Designing a minibinder for a DUF2508 domain-containing protein

The target is a DUF2508 domain-containing protein.

Target sequence: MLQTPSKTTRTLLSPRIPRDNEHERYHPELEEELKECLFCLRRNAMMFDLEVDSDLIEQRIYERQALLCRYRYLLARARELGLHTILKKYQPIG

Starting binder: SAFLEFLRASGVQSMKEAVRIFISHLRRRRRRRREGDEEEEEEEIRRLKRGLLEFLDRQQEEEQ

A model of the two together, with the target as the first chain:
Amino acid sequence: MLQTPSKTTRTLLSPRIPRDNEHERYHPELEEELKECLFCLRRNAMMFDLEVDSDLIEQRIYERQALLCRYRYLLARARELGLHTILKKYQPIG
Amino acid sequence: SAFLEFLRASGVQSMKEAVRIFISHLRRRRRRRREGDEEEEEEEIRRLKRGLLEFLDRQQEEEQ
């Protein structure tokens, strides 16, 4: 048995309309994918700067381009979902 | 960057060609390197890397 707090509040003139943003705020998987993508881009940039082997340098270039494509996709998903907080935190690259 | 300008003057329009030219320049410089010039070579390679990434980024912007 749990005590329920009393909510005798009358809201007669300003009904609150729930927004999708409040529910979309629970898209932690998308933000986690953005964080991981950025981490991979930063790691790739470090490895590219340090790499001396021509074939591995070429690998890093293509990896970078693939990660940039993924990042653009993830930002496009955030825009479709109206996740404005995420869009302020994660800026376009390039 | 001198490499960026070289790629533009050469009329390169694709990532595949830009990367091919970059790798060719990288391998050529290593075959010509003299012992004792490691610091200068590292700086030149860094400039080539920067020029290539700048070229690729600008191509992405133009395709937007």

The structures and binding effects here are computed rather than measured, so experiments could tell a different story.

The first trial changes binder lysine 49 to arginine, leucine 56 to alanine and glutamate 61 to glutamine. Lys49 hydrogen-bonds to the target backbone at Phe48, Asp49 and Glu51 and rests against target Phe48 and Ile57, while the other two only graze the target. Together, the mutations give a lower predicted affinity, so the starting design remains the parent, the best design so far. The binder shifts, and Arg49 forms a salt bridge with target Asp49 but loses the backbone bonds to Phe48 and Glu51. Lysine's compact tip may fit that stretch of backbone better.

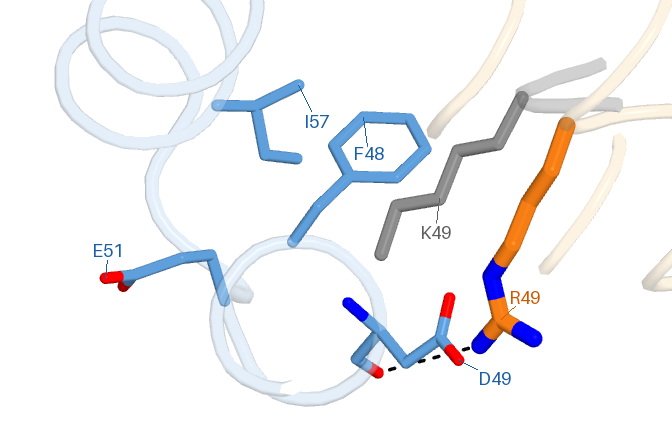
Lysine 49 to arginine, with the old side chain in gray, the new one in orange and target Phe48, Asp49, Glu51 and Ile57 in blue. Each close-up shows one of several predicted models, with close polar atoms joined by dashes; the text goes by what most predictions agree on, which may be fewer bonds.

The second trial changes isoleucine 23, which lies against target Glu58, to lysine. If tested, it should come out about level with the parent, which stays. Lys23 forms salt bridges with target Asp55 and Glu58, but binder Val19 and Phe22 lose touch with target Tyr62 and Ile61, respectively. The gains and losses may cancel.

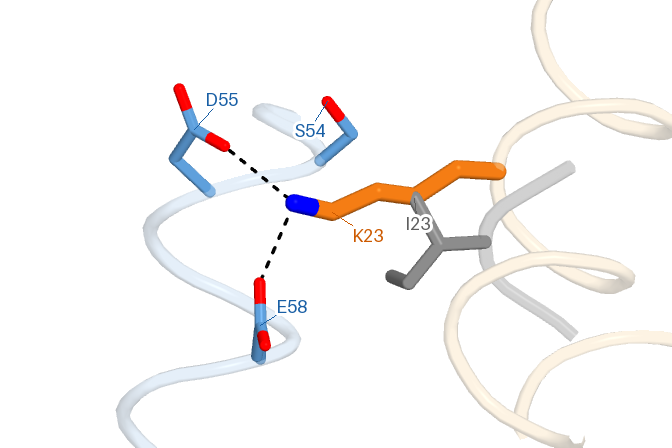
Isoleucine 23 to lysine, beside target Ser54, Asp55 and Glu58.

Next come serine 10 to glutamine, glutamine 60 to glutamate and glutamate 61 to arginine. Ser10 has no lasting target contact, Gln60 hydrogen-bonds to target Arg72, and Glu61 brushes target Gly94. This set is predicted to strengthen binding, and the variant becomes the parent. Glu60 forms a salt bridge with target Arg72, Arg61 settles against target Gly94, and Gln10 stays out of the interface. The new charge pair is a plausible contributor, though no mutation can be credited alone.

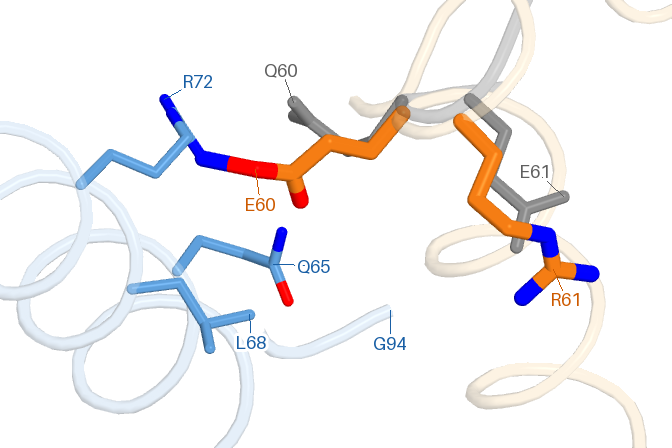
Glutamine 60 to glutamate and glutamate 61 to arginine, with target Gln65, Leu68, Arg72 and Gly94.

Arg27, in the binder's second helix, makes a hydrogen bond to target Ser54 and a salt bridge with target Asp55. The fourth trial modifies the binder through arginine 27 to threonine, and predicted affinity falls. Thr27 has no stable hold on the target, and binder Leu26 comes away from target Ile57. Threonine is probably too short to reach arginine's partners, and it has no charge to offer an aspartate.

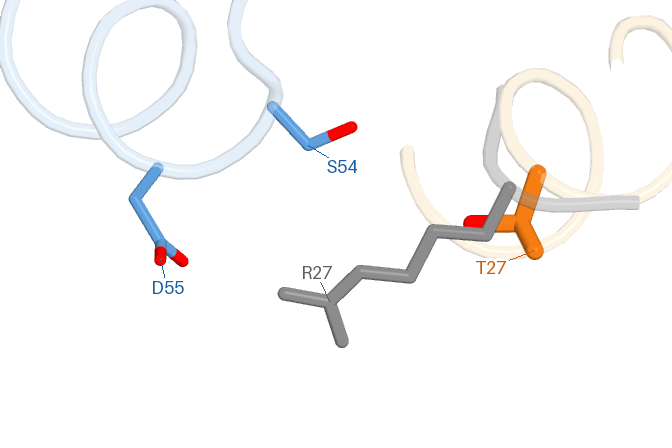
Arginine 27 to threonine, near target Ser54 and Asp55.

The fifth trial combines leucine 26 to alanine, leucine 53 to isoleucine and glutamate 60 to aspartate. Leu26 touches target Ile57, Leu53 lies against target Phe48 and Arg64, and Glu60 pairs with target Arg72. Introduced together, they leave predicted affinity badly compromised. Ile53 keeps the same partners, but Ala26 loses its contact and Asp60 only skims target Arg72. The two shortened side chains are the likelier causes.

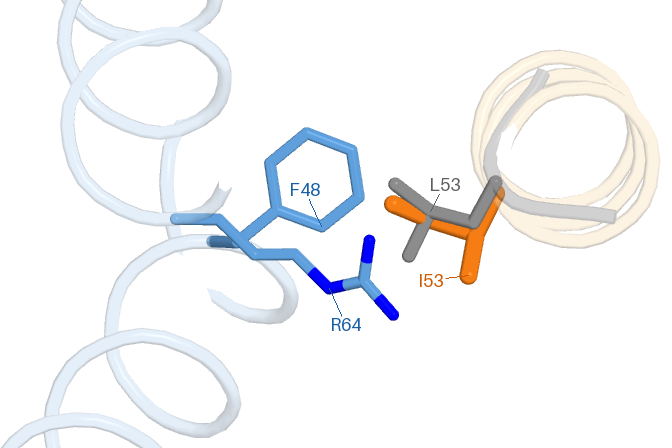
Leucine 53 to isoleucine, with target Phe48 and Arg64.

The sixth trial changes arginine 30 to valine, lysine 49 to methionine and leucine 53 to glutamine. Arg30 hydrogen-bonds to the backbone of target Val52, and Lys49 and Leu53 both meet target Phe48. If tested, this variant should come out far behind the parent. It cannot be placed reliably on the target, so its contacts are unknown. Chemistry suggests a reason: methionine cannot supply lysine's hydrogen bonds, and glutamine puts a polar group where leucine met an aromatic ring.

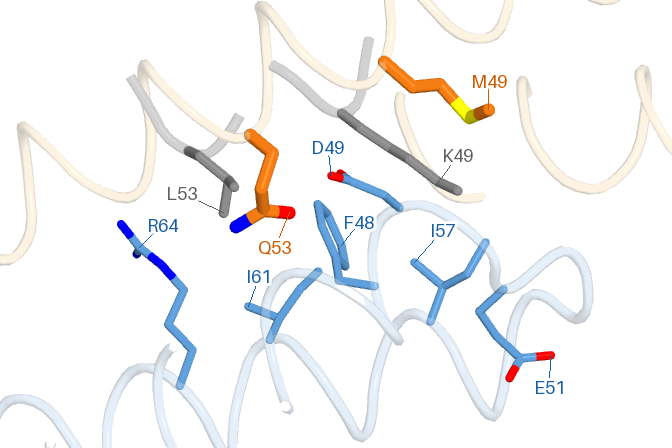
Lysine 49 to methionine and leucine 53 to glutamine, overlaid on the parent's pose near target Phe48, Asp49, Glu51 and Arg64.

The seventh trial changes lysine 16, which has no consistent target contact, to arginine. This swap is predicted to leave binding about as it is, and it is not kept. Arg16 finds no partner either, and exchanging one positive residue for another here probably matters little.

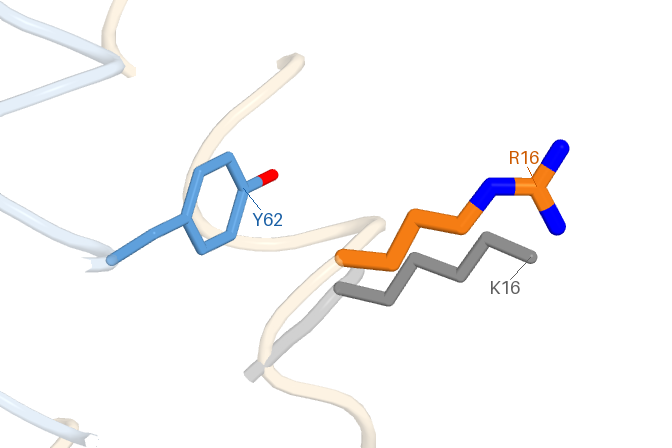
Lysine 16 to arginine, with target Tyr62.

In the parent, Arg30 bonds to the backbone of target Val52, Leu53 meets target Phe48 and Arg64, and Arg61 touches target Gly94. The eighth trial modifies them through arginine 30 to glutamine, leucine 53 to phenylalanine and arginine 61 to lysine, and computed affinity falls. Each replacement keeps those partners, and Lys61 adds a hydrogen bond to the backbone of target Gly94. The contacts do not explain the decline.

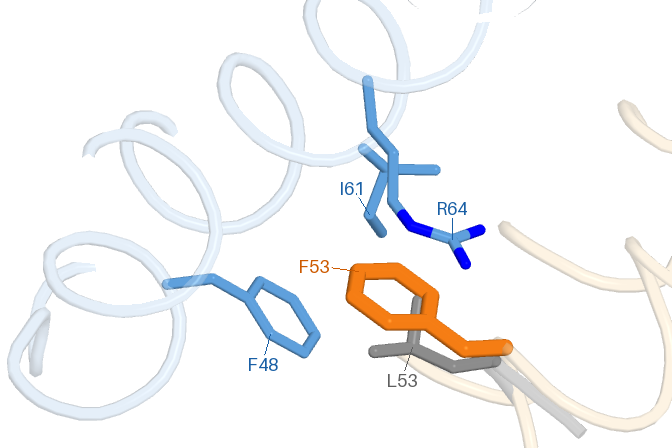
Leucine 53 to phenylalanine, among target Phe48, Ile61 and Arg64.

The ninth trial brings isoleucine 23 to histidine, leucine 26 to asparagine and glutamine 64 to tryptophan. Ile23 and Leu26 rest on target Glu58 and Ile57, respectively, while Gln64 sits free of the target at the binder's end. The mutations give a much lower predicted affinity, with no dependable bound arrangement. Making two nonpolar interface residues more polar may undermine the second helix's grip.

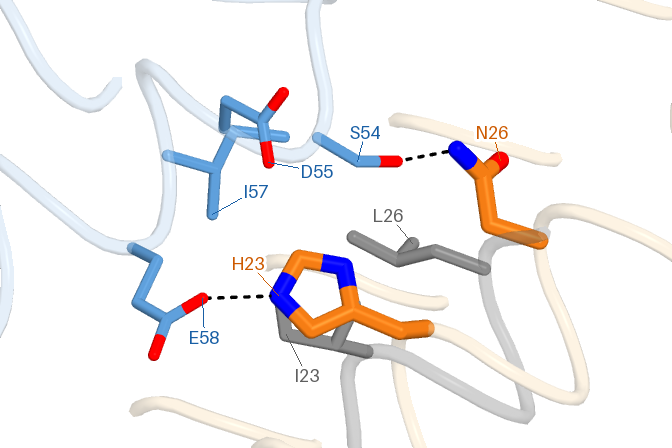
Isoleucine 23 to histidine and leucine 26 to asparagine, with target Ser54, Asp55, Ile57 and Glu58.

The tenth trial changes methionine 15 to proline, lysine 16 to glutamate and glycine 36, in a loop, to arginine. Only Met15 has steady target contacts, with Tyr62 and Gln65. If tested, the variant should trail the parent by a wide margin. Pro15 just brushes target Gln65, and binder Val19 loses target Glu58 while gaining Tyr62. Proline lacks methionine's reach and may disturb the helix, although the other mutations could contribute.

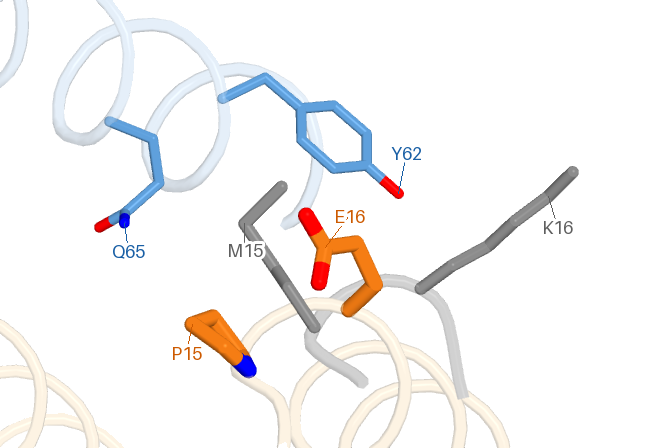
Methionine 15 to proline and lysine 16 to glutamate, near target Tyr62 and Gln65.

Next are phenylalanine 22 to isoleucine, arginine 30 to tyrosine and lysine 49 to phenylalanine. Phe22 covers target Ile57 and Ile61, while Arg30 and Lys49 hydrogen-bond to the target backbone. This combination is predicted to weaken binding greatly, and no trustworthy pose emerges. A phenyl ring at position 49 cannot replace lysine's hydrogen bonds, and the smaller Ile22 may cover the target's isoleucines less well.

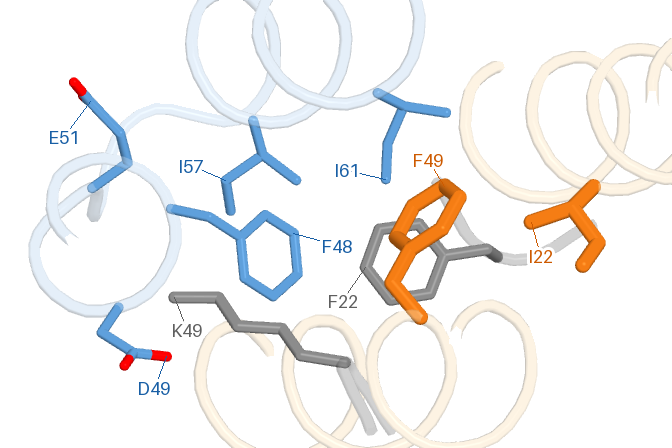
Lysine 49 to phenylalanine and phenylalanine 22 to isoleucine, with target Phe48, Asp49, Glu51, Ile57 and Ile61.

Binder Val19 lies against target Glu58 and Ile61, Ile23 shares that glutamate, and Leu56 grazes target Ile61 and Gln65. The twelfth trial changes valine 19 to isoleucine, isoleucine 23 to asparagine and leucine 56 to tyrosine, and modelled affinity falls. Tyr56 now leans on target Ile61, Tyr62 and Gln65, but the binder shifts. Its residues 19 and 22 lose target Ile61, and Leu26 loses target Ile57. The large ring may gain its contacts at the second helix's expense.

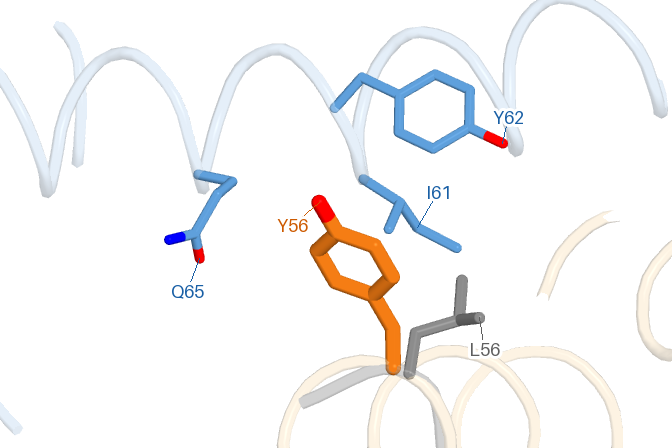
Leucine 56 to tyrosine, with the parent overlaid on the new pose beside target Ile61, Tyr62 and Gln65.

The thirteenth trial changes methionine 15 to valine, leucine 53 to aspartate and glutamate 60 to glutamine. Met15 touches target Tyr62 and Gln65, Leu53 meets target Phe48 and Arg64, and Glu60 pairs with target Arg72. Introduced into the binder, the mutations sharply reduce expected affinity. Asp53 gains a salt bridge with target Arg64, but leaves Phe48 and sits near the target's negative Asp49. Val15 loses target Tyr62, and Gln60 trades its salt bridge for contact with target Leu68 and Gly94. Repulsion and lost packing probably outweigh the gains.

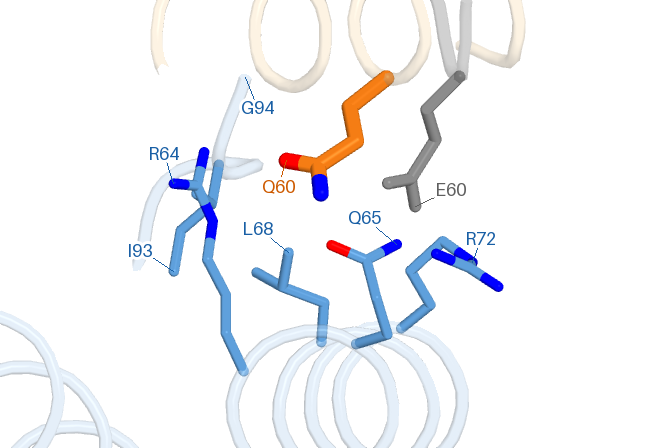
Glutamate 60 to glutamine, with target Gln65, Leu68, Arg72 and Gly94.

The fourteenth trial alters the third helix with leucine 53 to phenylalanine, leucine 56 to proline and glutamate 60 to leucine. Leu53 rests on target Phe48 and Arg64, Leu56 skims target Ile61 and Gln65, and Glu60 bridges to target Arg72. If tested, this variant should land far behind the parent, and where it would sit is uncertain. Proline within a helix is a natural suspect, since it interrupts the backbone's hydrogen bonding.

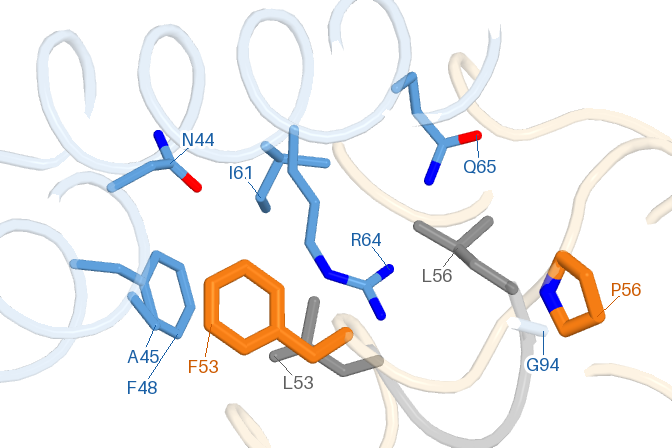
Leucine 53 to phenylalanine and leucine 56 to proline, near target Phe48, Ile61, Arg64 and Gln65.

The fifteenth trial combines phenylalanine 22 to tyrosine, arginine 30 to phenylalanine and glutamate 60 to aspartate. The old residues meet the target at Ile57 and Ile61, at the Val52 backbone, and at Arg72, respectively. These mutations are predicted to weaken binding severely, leaving no reliable placement. Tyrosine may press a hydroxyl into a nonpolar patch, and aspartate may again fall short of the target's arginine, but the effects cannot be separated.

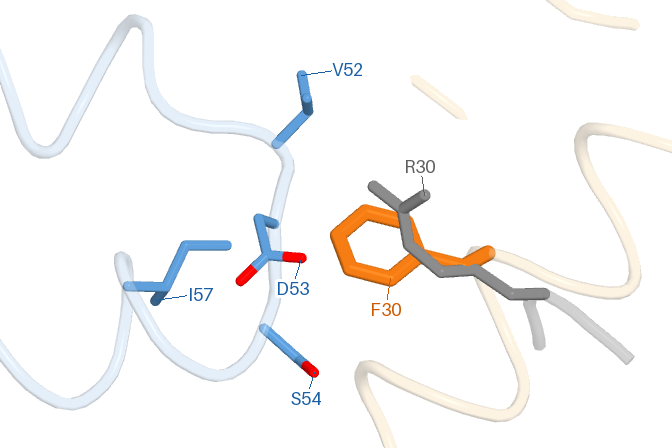
Arginine 30 to phenylalanine, overlaid on the parent's pose beside target Val52, Asp53, Ser54 and Ile57.

Binder Leu26 sits against target Ile57. The sixteenth trial modifies it alone, through leucine 26 to methionine, and predicted affinity falls steeply. Met26 still touches target Ile57, but binder Arg27 loses its salt bridge with target Asp55. Leucine's branched shape may help seat this part of the helix. The contacts do not fully explain so large a drop, since replacing Arg27 outright costs less.

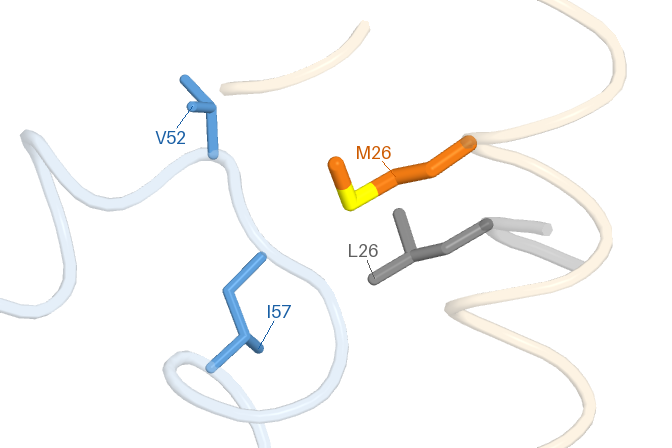
Leucine 26 to methionine, with target Val52 and Ile57.

The seventeenth trial changes arginine 30 to isoleucine, glutamate 60 to histidine and arginine 61 to histidine. The old residues contact target Val52, Arg72 and Gly94, respectively. With these mutations, predicted affinity is roughly conserved, and the parent stays. Ile30 gives up the backbone bond, His60 lies against target Arg72 without a salt bridge, and His61 only grazes target Gly94. The lost bonds therefore seem dispensable here, perhaps because binder Leu26 and Asp57 gain contacts with target Ser54 and Gly94.

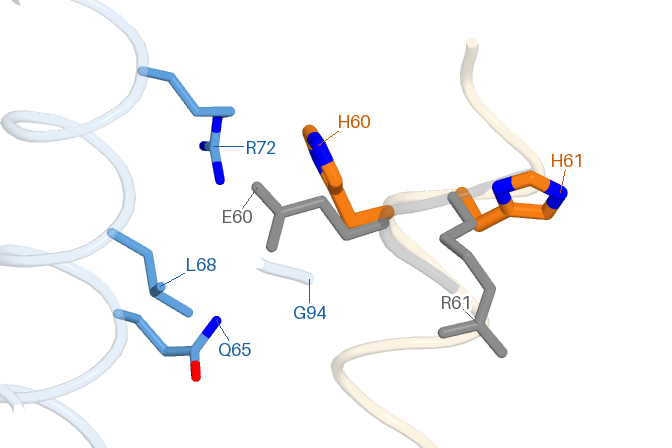
Glutamate 60 to histidine and arginine 61 to histidine, with target Gln65, Leu68, Arg72 and Gly94.

The eighteenth trial changes leucine 52, which rests on target Ile61, to isoleucine. If tested, it should come out ahead of the parent, and it is carried forward. Ile52 touches the same target residue, so the contacts do not account for the gain. Its different branching may simply fit the nonpolar surface more snugly.

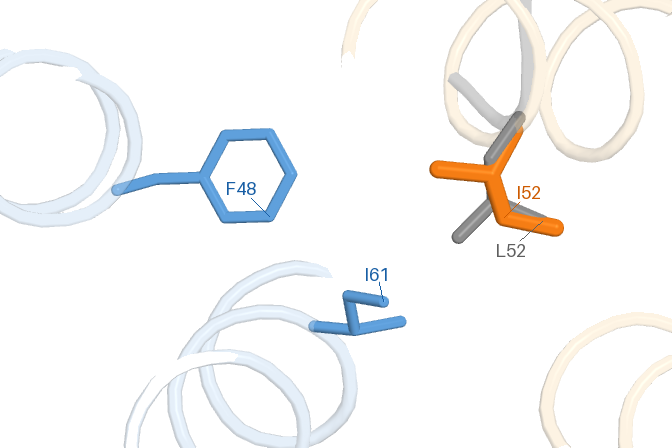
Leucine 52 to isoleucine, beside target Phe48 and Ile61.

The best design overall carries serine 10 to glutamine, leucine 52 to isoleucine, glutamine 60 to glutamate and glutamate 61 to arginine. It is predicted to bind far better than the starting design, and its interface is modelled with confidence.

Final binder: SAFLEFLRAQGVQSMKEAVRIFISHLRRRRRRRREGDEEEEEEEIRRLKRGILEFLDRQEREEQ

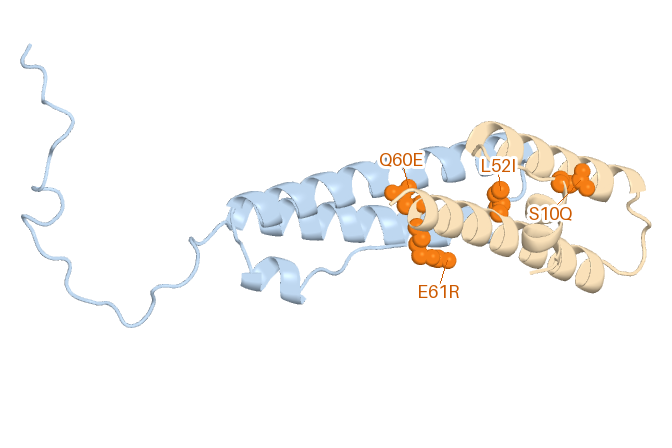
The final complex, with the target in pale blue, the binder in pale orange and the mutated side chains as orange spheres.

For this target, the predictions favor a nonpolar core spread across the binder's second and third helices. Binder Val19, Phe22, Leu26 and Ile52 cover target Ile57 and Ile61, Leu53 meets target Phe48 and Arg64, and the long Met15 reaches target Tyr62 and Gln65. Shape appears to matter, as single mutations favor leucine over methionine at position 26 and isoleucine over leucine at 52.

Around that core, they favor charged side chains with enough reach: Lys49 for the target backbone at Phe48, Asp49 and Glu51, and Arg27 for target Ser54 and Asp55. Binder Asp57 pairs with target Arg64, though no trial varies it. Glu60 suits target Arg72 and Arg61 meets target Gly94, but these and position 30 tolerate at least one combined replacement, and position 23 accepts lysine.

The predictions argue against shortening the core residues or making them polar, replacing Lys49, placing aspartate at 53 or 60, and putting proline in the interface helices, although those warnings all come from combined mutations. They also suggest judging any new salt bridge or aromatic contact by the packing it displaces.